# Binder mutations against urease subunit gamma

The target is bacterial urease subunit gamma: MRLSPVEKEKLFLFMAGELAKQRMDRGLKLNYPEAVAILSCYVLEGAREGKSVSELMKDGKHVLSTEDVMEGVPEMLEEIQVEATFPDGVKLVTIHEPIQ

The starting minibinder is: SDDDDDLLLFLFDLLLFYMKYVLLFGGGNDDEEEQDIYFEQFRITLRQDFGDKAPKYLPYAEKDVFKKTGAALFAEVFGPDAEPFPFIRLKPKQ

A model of the two together, with the target as the first chain:
């Protein structure tokens, strides 16, 4: 089986996001890469499920709170943009101030 | 063995932190305070993951060492021509 670099990175990102969720469930504060992994996976999975861009942008602000992350993480992440495959094509999802 | 498991976990942490470092700071973002916070988070992560063994891994959180070893690991795993997470863009808060 041959995976493209992007396919390998998506697999790696999925693993990182799932591990981050388990750490959060155990009460660990997430670091910046873990927070990004969870948010990115939320968008990628939501797109596959057929959620709209506007739904993901709106609900994405409620995936993580400031209490879920290490000190300094919210300030480091003003915006995340994720290119995702929806049932009807590739679209860009932007989440502004994703950690509140 | 425990040593193999520790190595894999360390490489995972290093790779994830390196790839996000490139996304956040590779585009000319030279904010020293943000970088200091970022590297402190990496050190905290290493202490959480390795406990008493953390001193073995903490030297890799030095910025020059981090960038060199992270780049080598990234190229080994994803190829020398790969770009970290081309489908993600990050904007730090000012």
């Amino acid at each position: 089986m041959r995976l493209s670099p992007v396919e390998k990175e998506k697999l790696f990102l999925f693993m990182a996001g799932e591990l981050a969720k388990q750490r959060m469930d155990r009460g660990l504060k997430l670091n910046y890469p873990e927070a990004v992994a969870i948010l990115s996976c939320y968008v990628l999975e939501g797109a596959r499920e057929g959620k709209s861009v506007s739904e993901l942008m709106k609900d994405g602000k409620h995936v993580l709170s400031t209490e879920d992350v290490m000190e300094g993480v919210p300030e480091m992440l003003e915006e995340i943009q994720v290119e995702a495959t929806f049932p009807d094509g590739v679209k860009l999802v932007t989440i502004h101030e994703p950690i509140q | 063995s425990d040593d193999d498991d520790d190595l894999l976990l360390f490489l995972f942490d290093l790779l994830l932190f390196y790839m996000k470092y490139v996304l956040l700071f590779g585009g000319g973002n030279d904010d020293e305070e943000e970088q200091d916070i970022y590297f402190e988070q990496f050190r905290i992560t290493l202490r959480q993951d390795f406990g008493d063994k953390a001193p073995k891994y903490l030297p890799y959180a030095e910025k020059d060492v981090f960038k060199k070893t992270g780049a080598a690991l990234f190229a080994e795993v994803f190829g020398p021509d790969a770009e970290p997470f081309p489908f993600i863009r990050l904007k730090p808060k000012q």

All structures and outcomes here are computed rather than measured, and real binding may differ.

## Candidate 1: T45S

Predicted binding by the T45S variant resembles that of the starting design, which serves as the reference. In binder helix 2, T45 hydrogen-bonds to target N31, and serine keeps that bond. Both residues carry a hydroxyl, so the threonine methyl appears dispensable. The reference keeps T45.

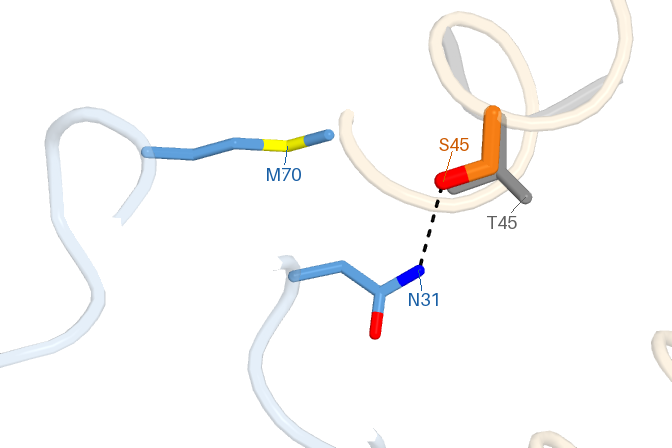
T45S beside target N31 and M70, with the old side chain in gray, the new one in orange and target residues in blue. The close-ups each come from a single predicted structure, whose polar contacts are dashed; the text goes by what most predictions agree on, which may be fewer bonds.

## Candidate 2: Q41F

As a result of Q41F, much of the predicted affinity toward the target is lost. Binder Q41, in helix 2, hydrogen-bonds to the backbone of target Y32 and rests against target M70. With phenylalanine, the complex cannot be modelled reliably, so the new contacts are unknown. The ring cannot replace the amide's hydrogen bond and may also be too bulky. Q41 stays.

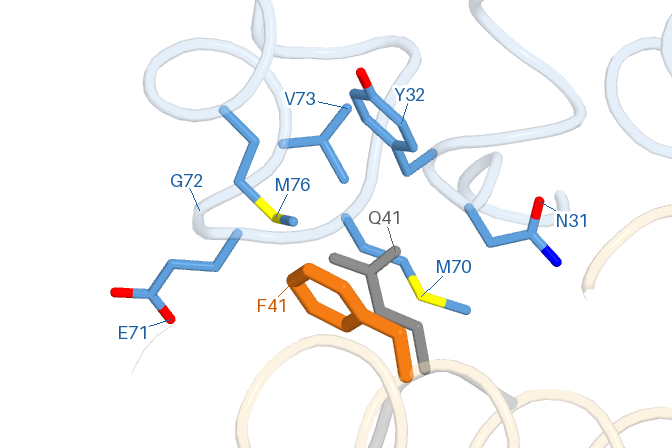
Q41F among target N31, Y32, M70 to V73 and M76.

## Candidate 3: L9Y

With L9Y in place, predicted binding rises. This position in binder helix 1 only grazes target R23, whether it holds leucine or tyrosine. An aromatic ring can interact favorably with arginine, but the modelled contacts do not explain the gain. The L9Y variant becomes the reference.

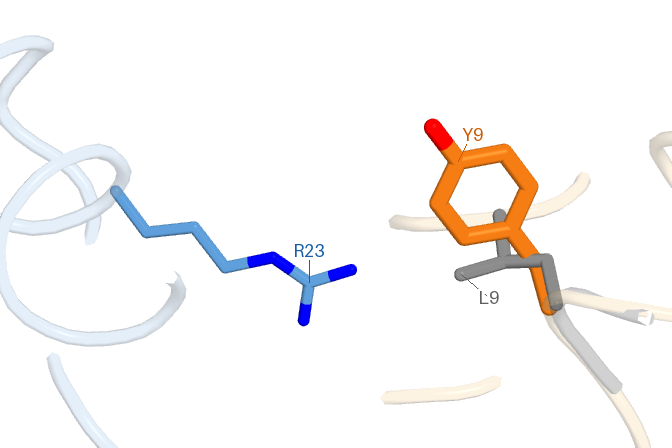
L9Y and target R23.

## Candidate 4: F78W

The F78W variant, modelled in complex with the target, is seemingly a weaker binder. In binder helix 4, F78 lies against target K8, E9 and F12. Tryptophan meets the same residues, but the backbone hydrogen bond from binder V77 to target K8 disappears. The larger ring may push the helix out of its best position. F78 is retained.

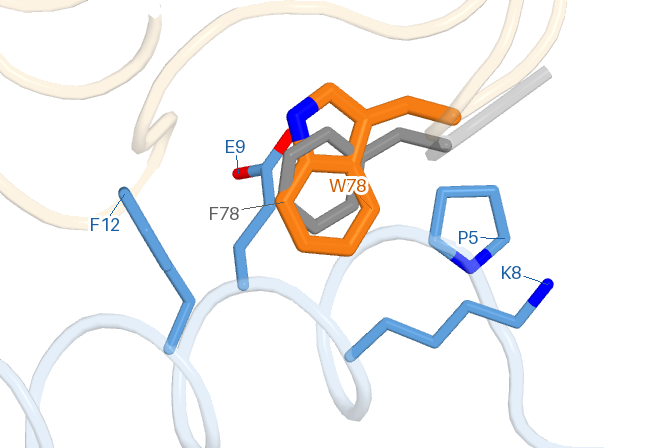
F78W with target P5, K8, E9 and F12.

## Candidate 5: D49W

Modelling suggests that, upon D49W, the binder retains its affinity for the target. D49, in binder helix 2, forms a salt bridge with target R23, whereas tryptophan leans against that arginine. Binder D13 also comes close to the like-charged target E34. The new packing may offset the less favorable electrostatics. The reference is unchanged.

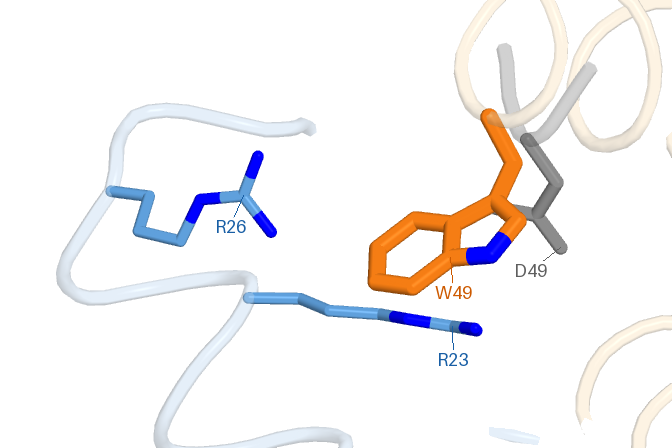
D49W near target R23 and R26.

## Candidate 6: I44F

Computed binding by the I44F variant trails that of the reference. Both side chains reach from binder helix 2 to target M70. The decline comes despite new contacts from binder Q48 to target L28 and from binder K91 to target E78, so the contacts offer no clear cause. A flat ring may fit the methionine less well than isoleucine does. I44 stays.

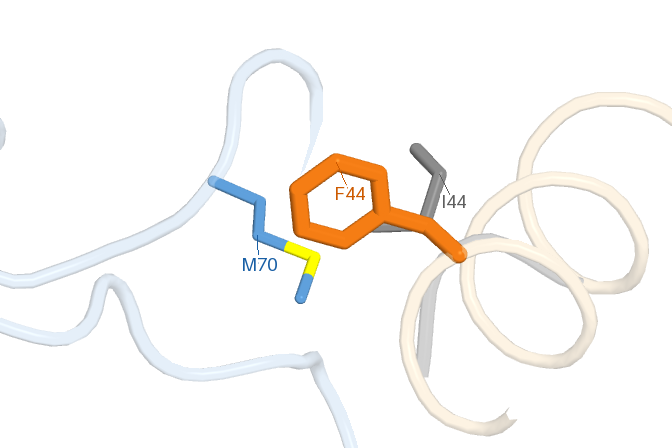
I44F next to target M70.

## Candidate 7: L16I

As a result of L16I, predicted affinity drops. In binder helix 1, L16 nestles among target F12, A16 and P33. Isoleucine still touches F12 and P33 but no longer reaches A16. The isomers are similarly hydrophobic, which points to shape: branching nearer the backbone probably leaves this hollow less well filled. New contacts from the binder's tail to target E78 do not compensate, and L16 is kept.

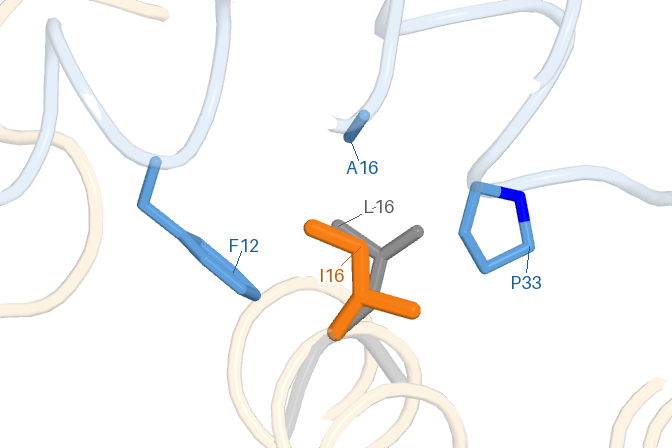
L16I with target F12, A16 and P33.

## Candidate 8: R89H

With R89H in place, modelled binding stays level. R89 sits in the binder's strand and pairs with target Q81, backbone to backbone. Histidine preserves the pairing and adds packing against Q81, while binder K91 and K93 gain main-chain bonds to target E78 and E75, respectively. These additions bring no evident benefit, and the mutation is not carried forward.

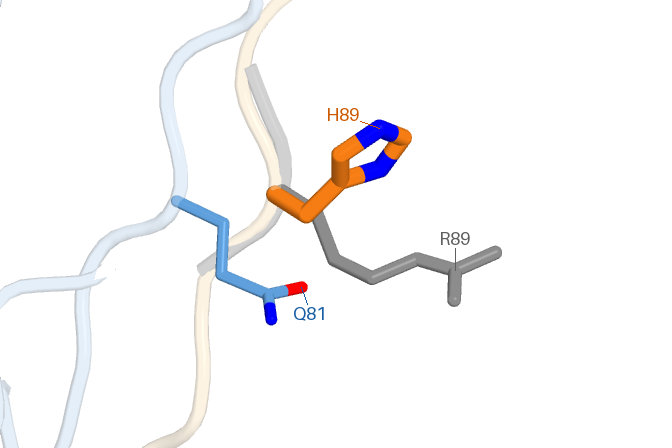
R89H alongside target Q81.

## Candidate 9: F78L

Modelled with the target, the F78L variant appears to be a weaker binder. Leucine in binder helix 4 still meets target K8 and E9 but loses target F12, while binder I88 picks up target L13. Since both a smaller and a larger residue fare worse, phenylalanine seems sized to reach target F12 without disturbing its neighbors. The reference keeps F78.

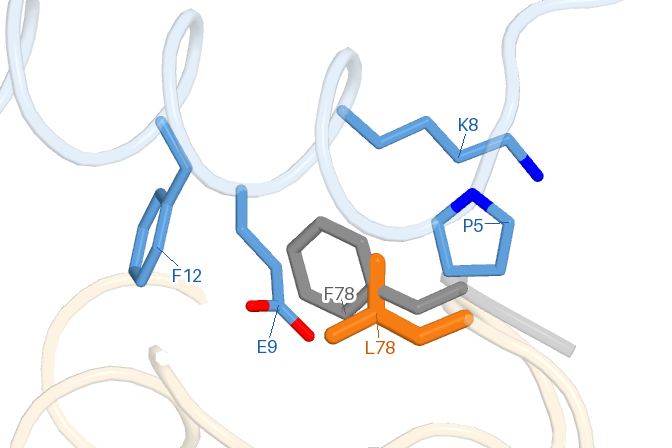
F78L with target P5, K8, E9 and F12.

## Candidate 10: E34Y

Modelling suggests that, upon E34Y, the binder gains a great deal of affinity. In binder helix 2, E34 contacts target M76, while tyrosine covers both E75 and M76. Binder Q41 and K91 gain hydrogen bonds to the backbones of target E71 and E78, respectively. Binder P92 settles against target M76, although binder I88 parts from target I80.

The ring plausibly gives the methionine a broader packing surface, and the mutation also removes a negative charge near the acidic target E75. The reference is now L9Y/E34Y.

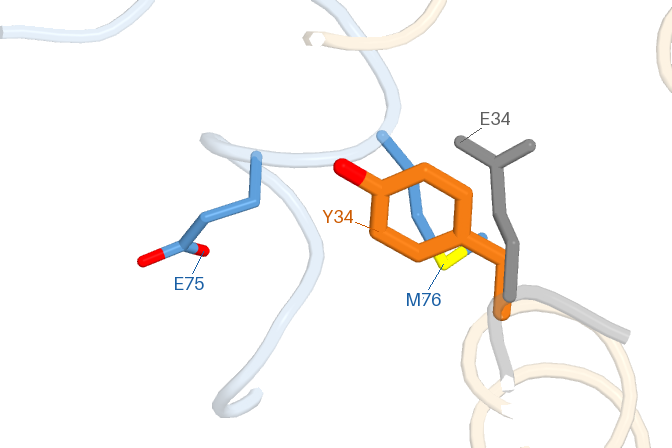
E34Y beside target E75 and M76.

## Candidate 11: Y34G

Predicted binding by the Y34G variant falls far behind that of the reference. Glycine loses target E75 and hardly reaches M76. The bond from binder Q41 to target E71 also goes, while binder I88 returns to target I80. Glycine is uncharged too, so neutrality alone seems insufficient here. The ring's packing probably matters, and glycine may also loosen binder helix 2. Y34 stays.

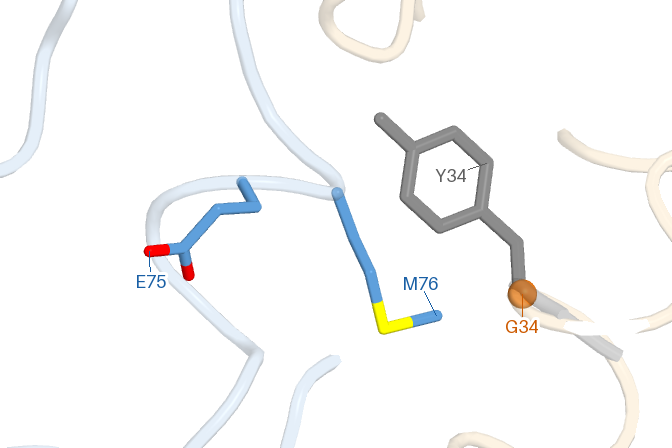
Y34G beside target E75 and M76.

## Candidate 12: P92M

As a result of P92M, predicted affinity is neither gained nor lost. In the loop after the binder's strand, methionine rests on target M76 just as proline does, and binder I88 regains target I80. Either nonpolar residue appears to serve, with no clear need for proline's rigidity. The reference retains P92.

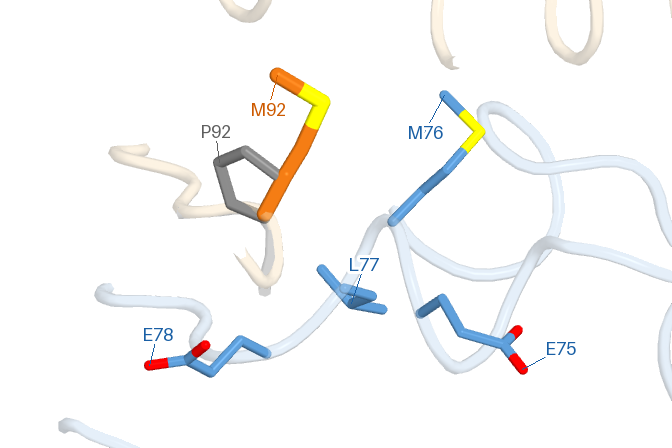
P92M along target E75, M76, L77 and E78.

## Candidate 13: K20V

With K20V in place, computed binding rises. K20, in binder helix 1, lies against target P33 and V36, whereas valine meets target Y32 and P33. Elsewhere, binder F74 contacts target E9, binder I88 contacts target I80, and binder K91 forms a salt bridge with target E78. A compact hydrocarbon side chain likely suits the largely nonpolar patch better than a long, charged one. The reference becomes L9Y/K20V/E34Y.

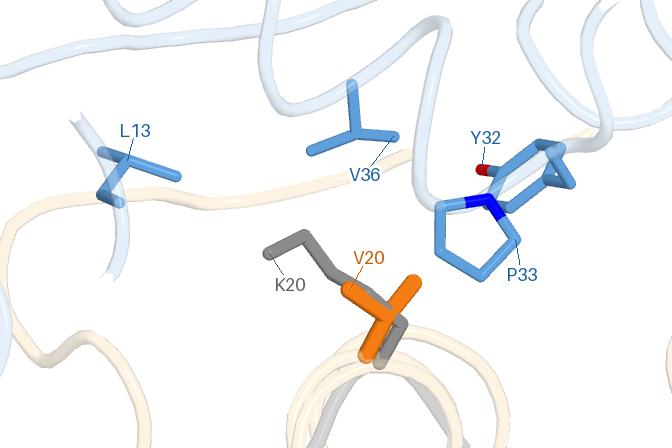
K20V with target L13, Y32, P33 and V36.

## Candidate 14: F87Y

The F87Y variant, modelled in complex with the target, is seemingly no different as a binder. From the loop before the binder's strand, either ring lies against target V6, K10 and L13, and the backbone bond to target E83 persists. Binder F74 and P86 slip from target E9 and V6, respectively. The added hydroxyl offers no apparent advantage, so F87 stays.

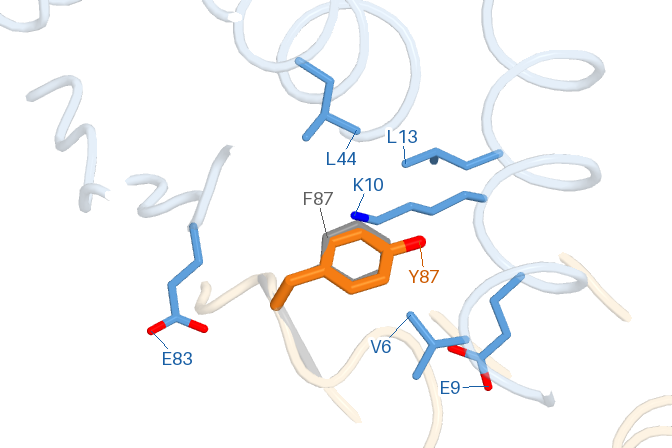
F87Y among target V6, E9, K10, L13, L44 and E83.

## Candidate 15: R89N

Modelling suggests that the binder keeps its affinity upon R89N. Asparagine maintains the main-chain hydrogen bond from the binder's strand to target Q81. Arginine, histidine and asparagine all serve, which suggests that this position contributes mainly through its backbone. The reference is unchanged.

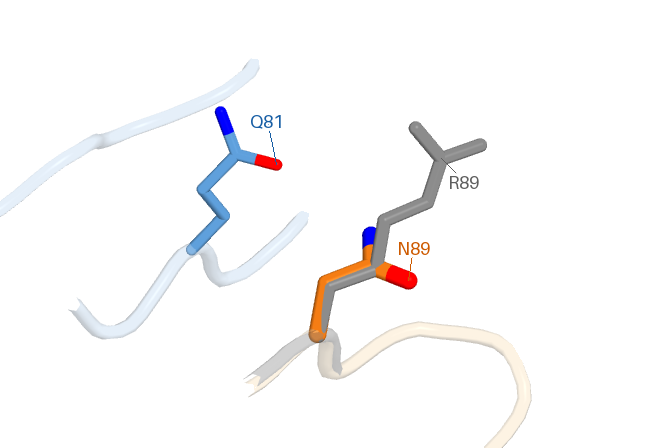
R89N alongside target Q81.

## Candidate 16: D5A

Expected binding by the D5A variant resembles that of the reference. Near the start of binder helix 1, neither aspartate nor alanine makes lasting contact with the target, which probably explains the indifference. Binder F12 gains a contact with target M15 to no evident effect. D5 is kept.

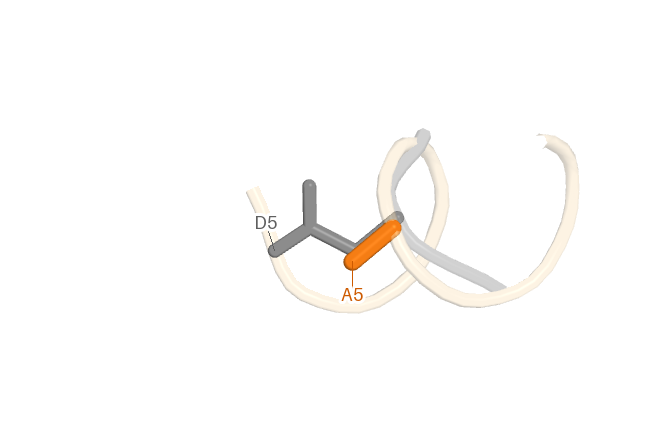
D5A, with no target residue near enough to be drawn.

## Candidate 17: F87M

F87M results in neither a gain nor a loss of predicted affinity. Methionine in this binder loop keeps target K10 and the backbone bond to target E83 but gives up target V6 and L13. Neighboring binder I88 now reaches target L13 and S40, perhaps making up for the missing ring. The reference retains F87.

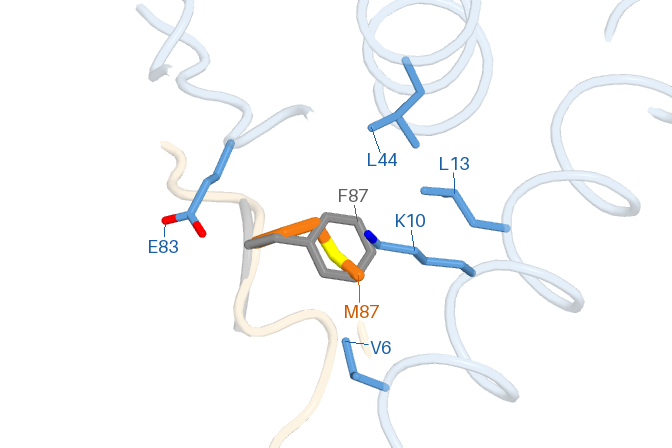
F87M among target V6, K10, L13, L44 and E83.

## Candidate 18: L90P

With L90P in place, predicted binding holds steady. In the binder's strand, L90 fits against target Y32, V36 and I80, while proline only skims target Y32, L77, E79 and I80. Binder F74 loses target E9, and the salt bridge from binder K91 to target E78 breaks. New packing of binder F87 against target L44, and of binder I88 against target L13 and S40, may balance these losses. L90 stays.

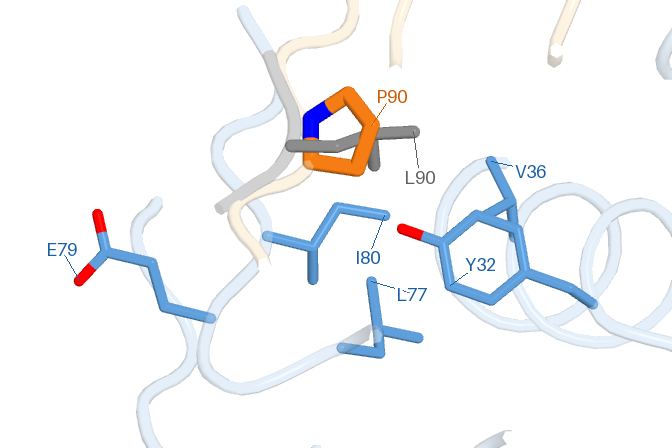
L90P with target Y32, V36, L77, E79 and I80.

## Candidate 19: P84Y

In the modelled complex, the P84Y variant seems to bind about as well as the reference. Proline and tyrosine alike only brush target E9 from this binder loop, so the larger side chain apparently finds little to engage. Binder F74 loses its contact with target E9 at no clear cost. The mutation is not adopted.

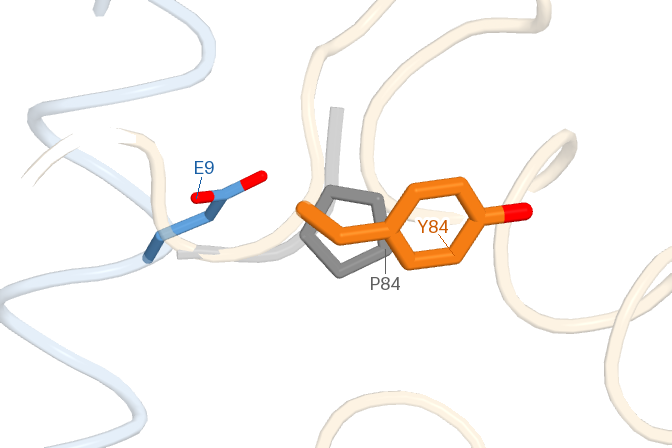
P84Y near target E9.

## Final design: L9Y/K20V/E34Y

The best design overall carries L9Y/K20V/E34Y. Its interface is modelled with confidence, and it is predicted to bind far better than the starting design.

Its sequence is: SDDDDDLLYFLFDLLLFYMVYVLLFGGGNDDEEYQDIYFEQFRITLRQDFGDKAPKYLPYAEKDVFKKTGAALFAEVFGPDAEPFPFIRLKPKQ

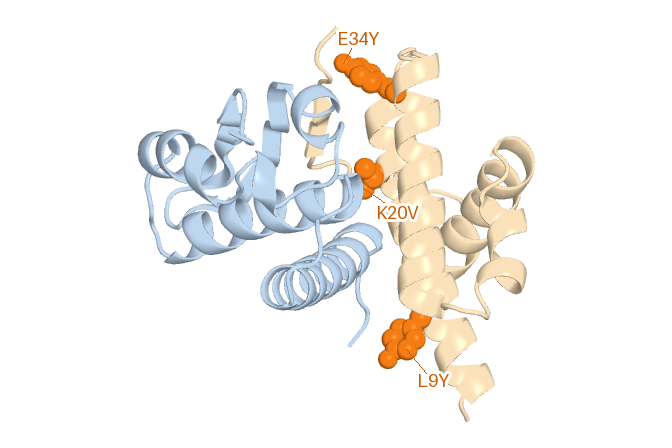
The whole final complex, with the target in pale blue, the binder in pale orange and the L9Y/K20V/E34Y side chains as orange spheres.

## What this target wants from a binder

The predictions favor closely fitted hydrophobic side chains around target F12, A16 and P33. Binder position 16 does better with leucine than isoleucine, and position 78 with phenylalanine than leucine or tryptophan. Against target Y32 and P33, valine is preferred to lysine at binder position 20. Binder F12, L15, F17, M19, Y38 and F85 also line the interface, though their importance is untested.

Binder helix 2 is favored with tyrosine at 34 over target E75 and M76, glutamine at 41 to hydrogen-bond to the target backbone, and isoleucine at 44 against target M70. Either threonine or serine at binder position 45 satisfies target N31. Tyrosine at binder position 9 also helps, for unclear reasons.

The binder's tail pairs with the target strand from E78 to E83 through backbone hydrogen bonds, and it tolerates the individual mutations tried at 87, 89, 90 and 92. Those at binder positions 5, 49 and 84 likewise change little. The predictions argue against extra bulk at binder positions 44 and 78 and against reduced reach at 16 and 78. They argue most strongly against replacing the amide at 41 with a phenyl ring or stripping the side chain from 34.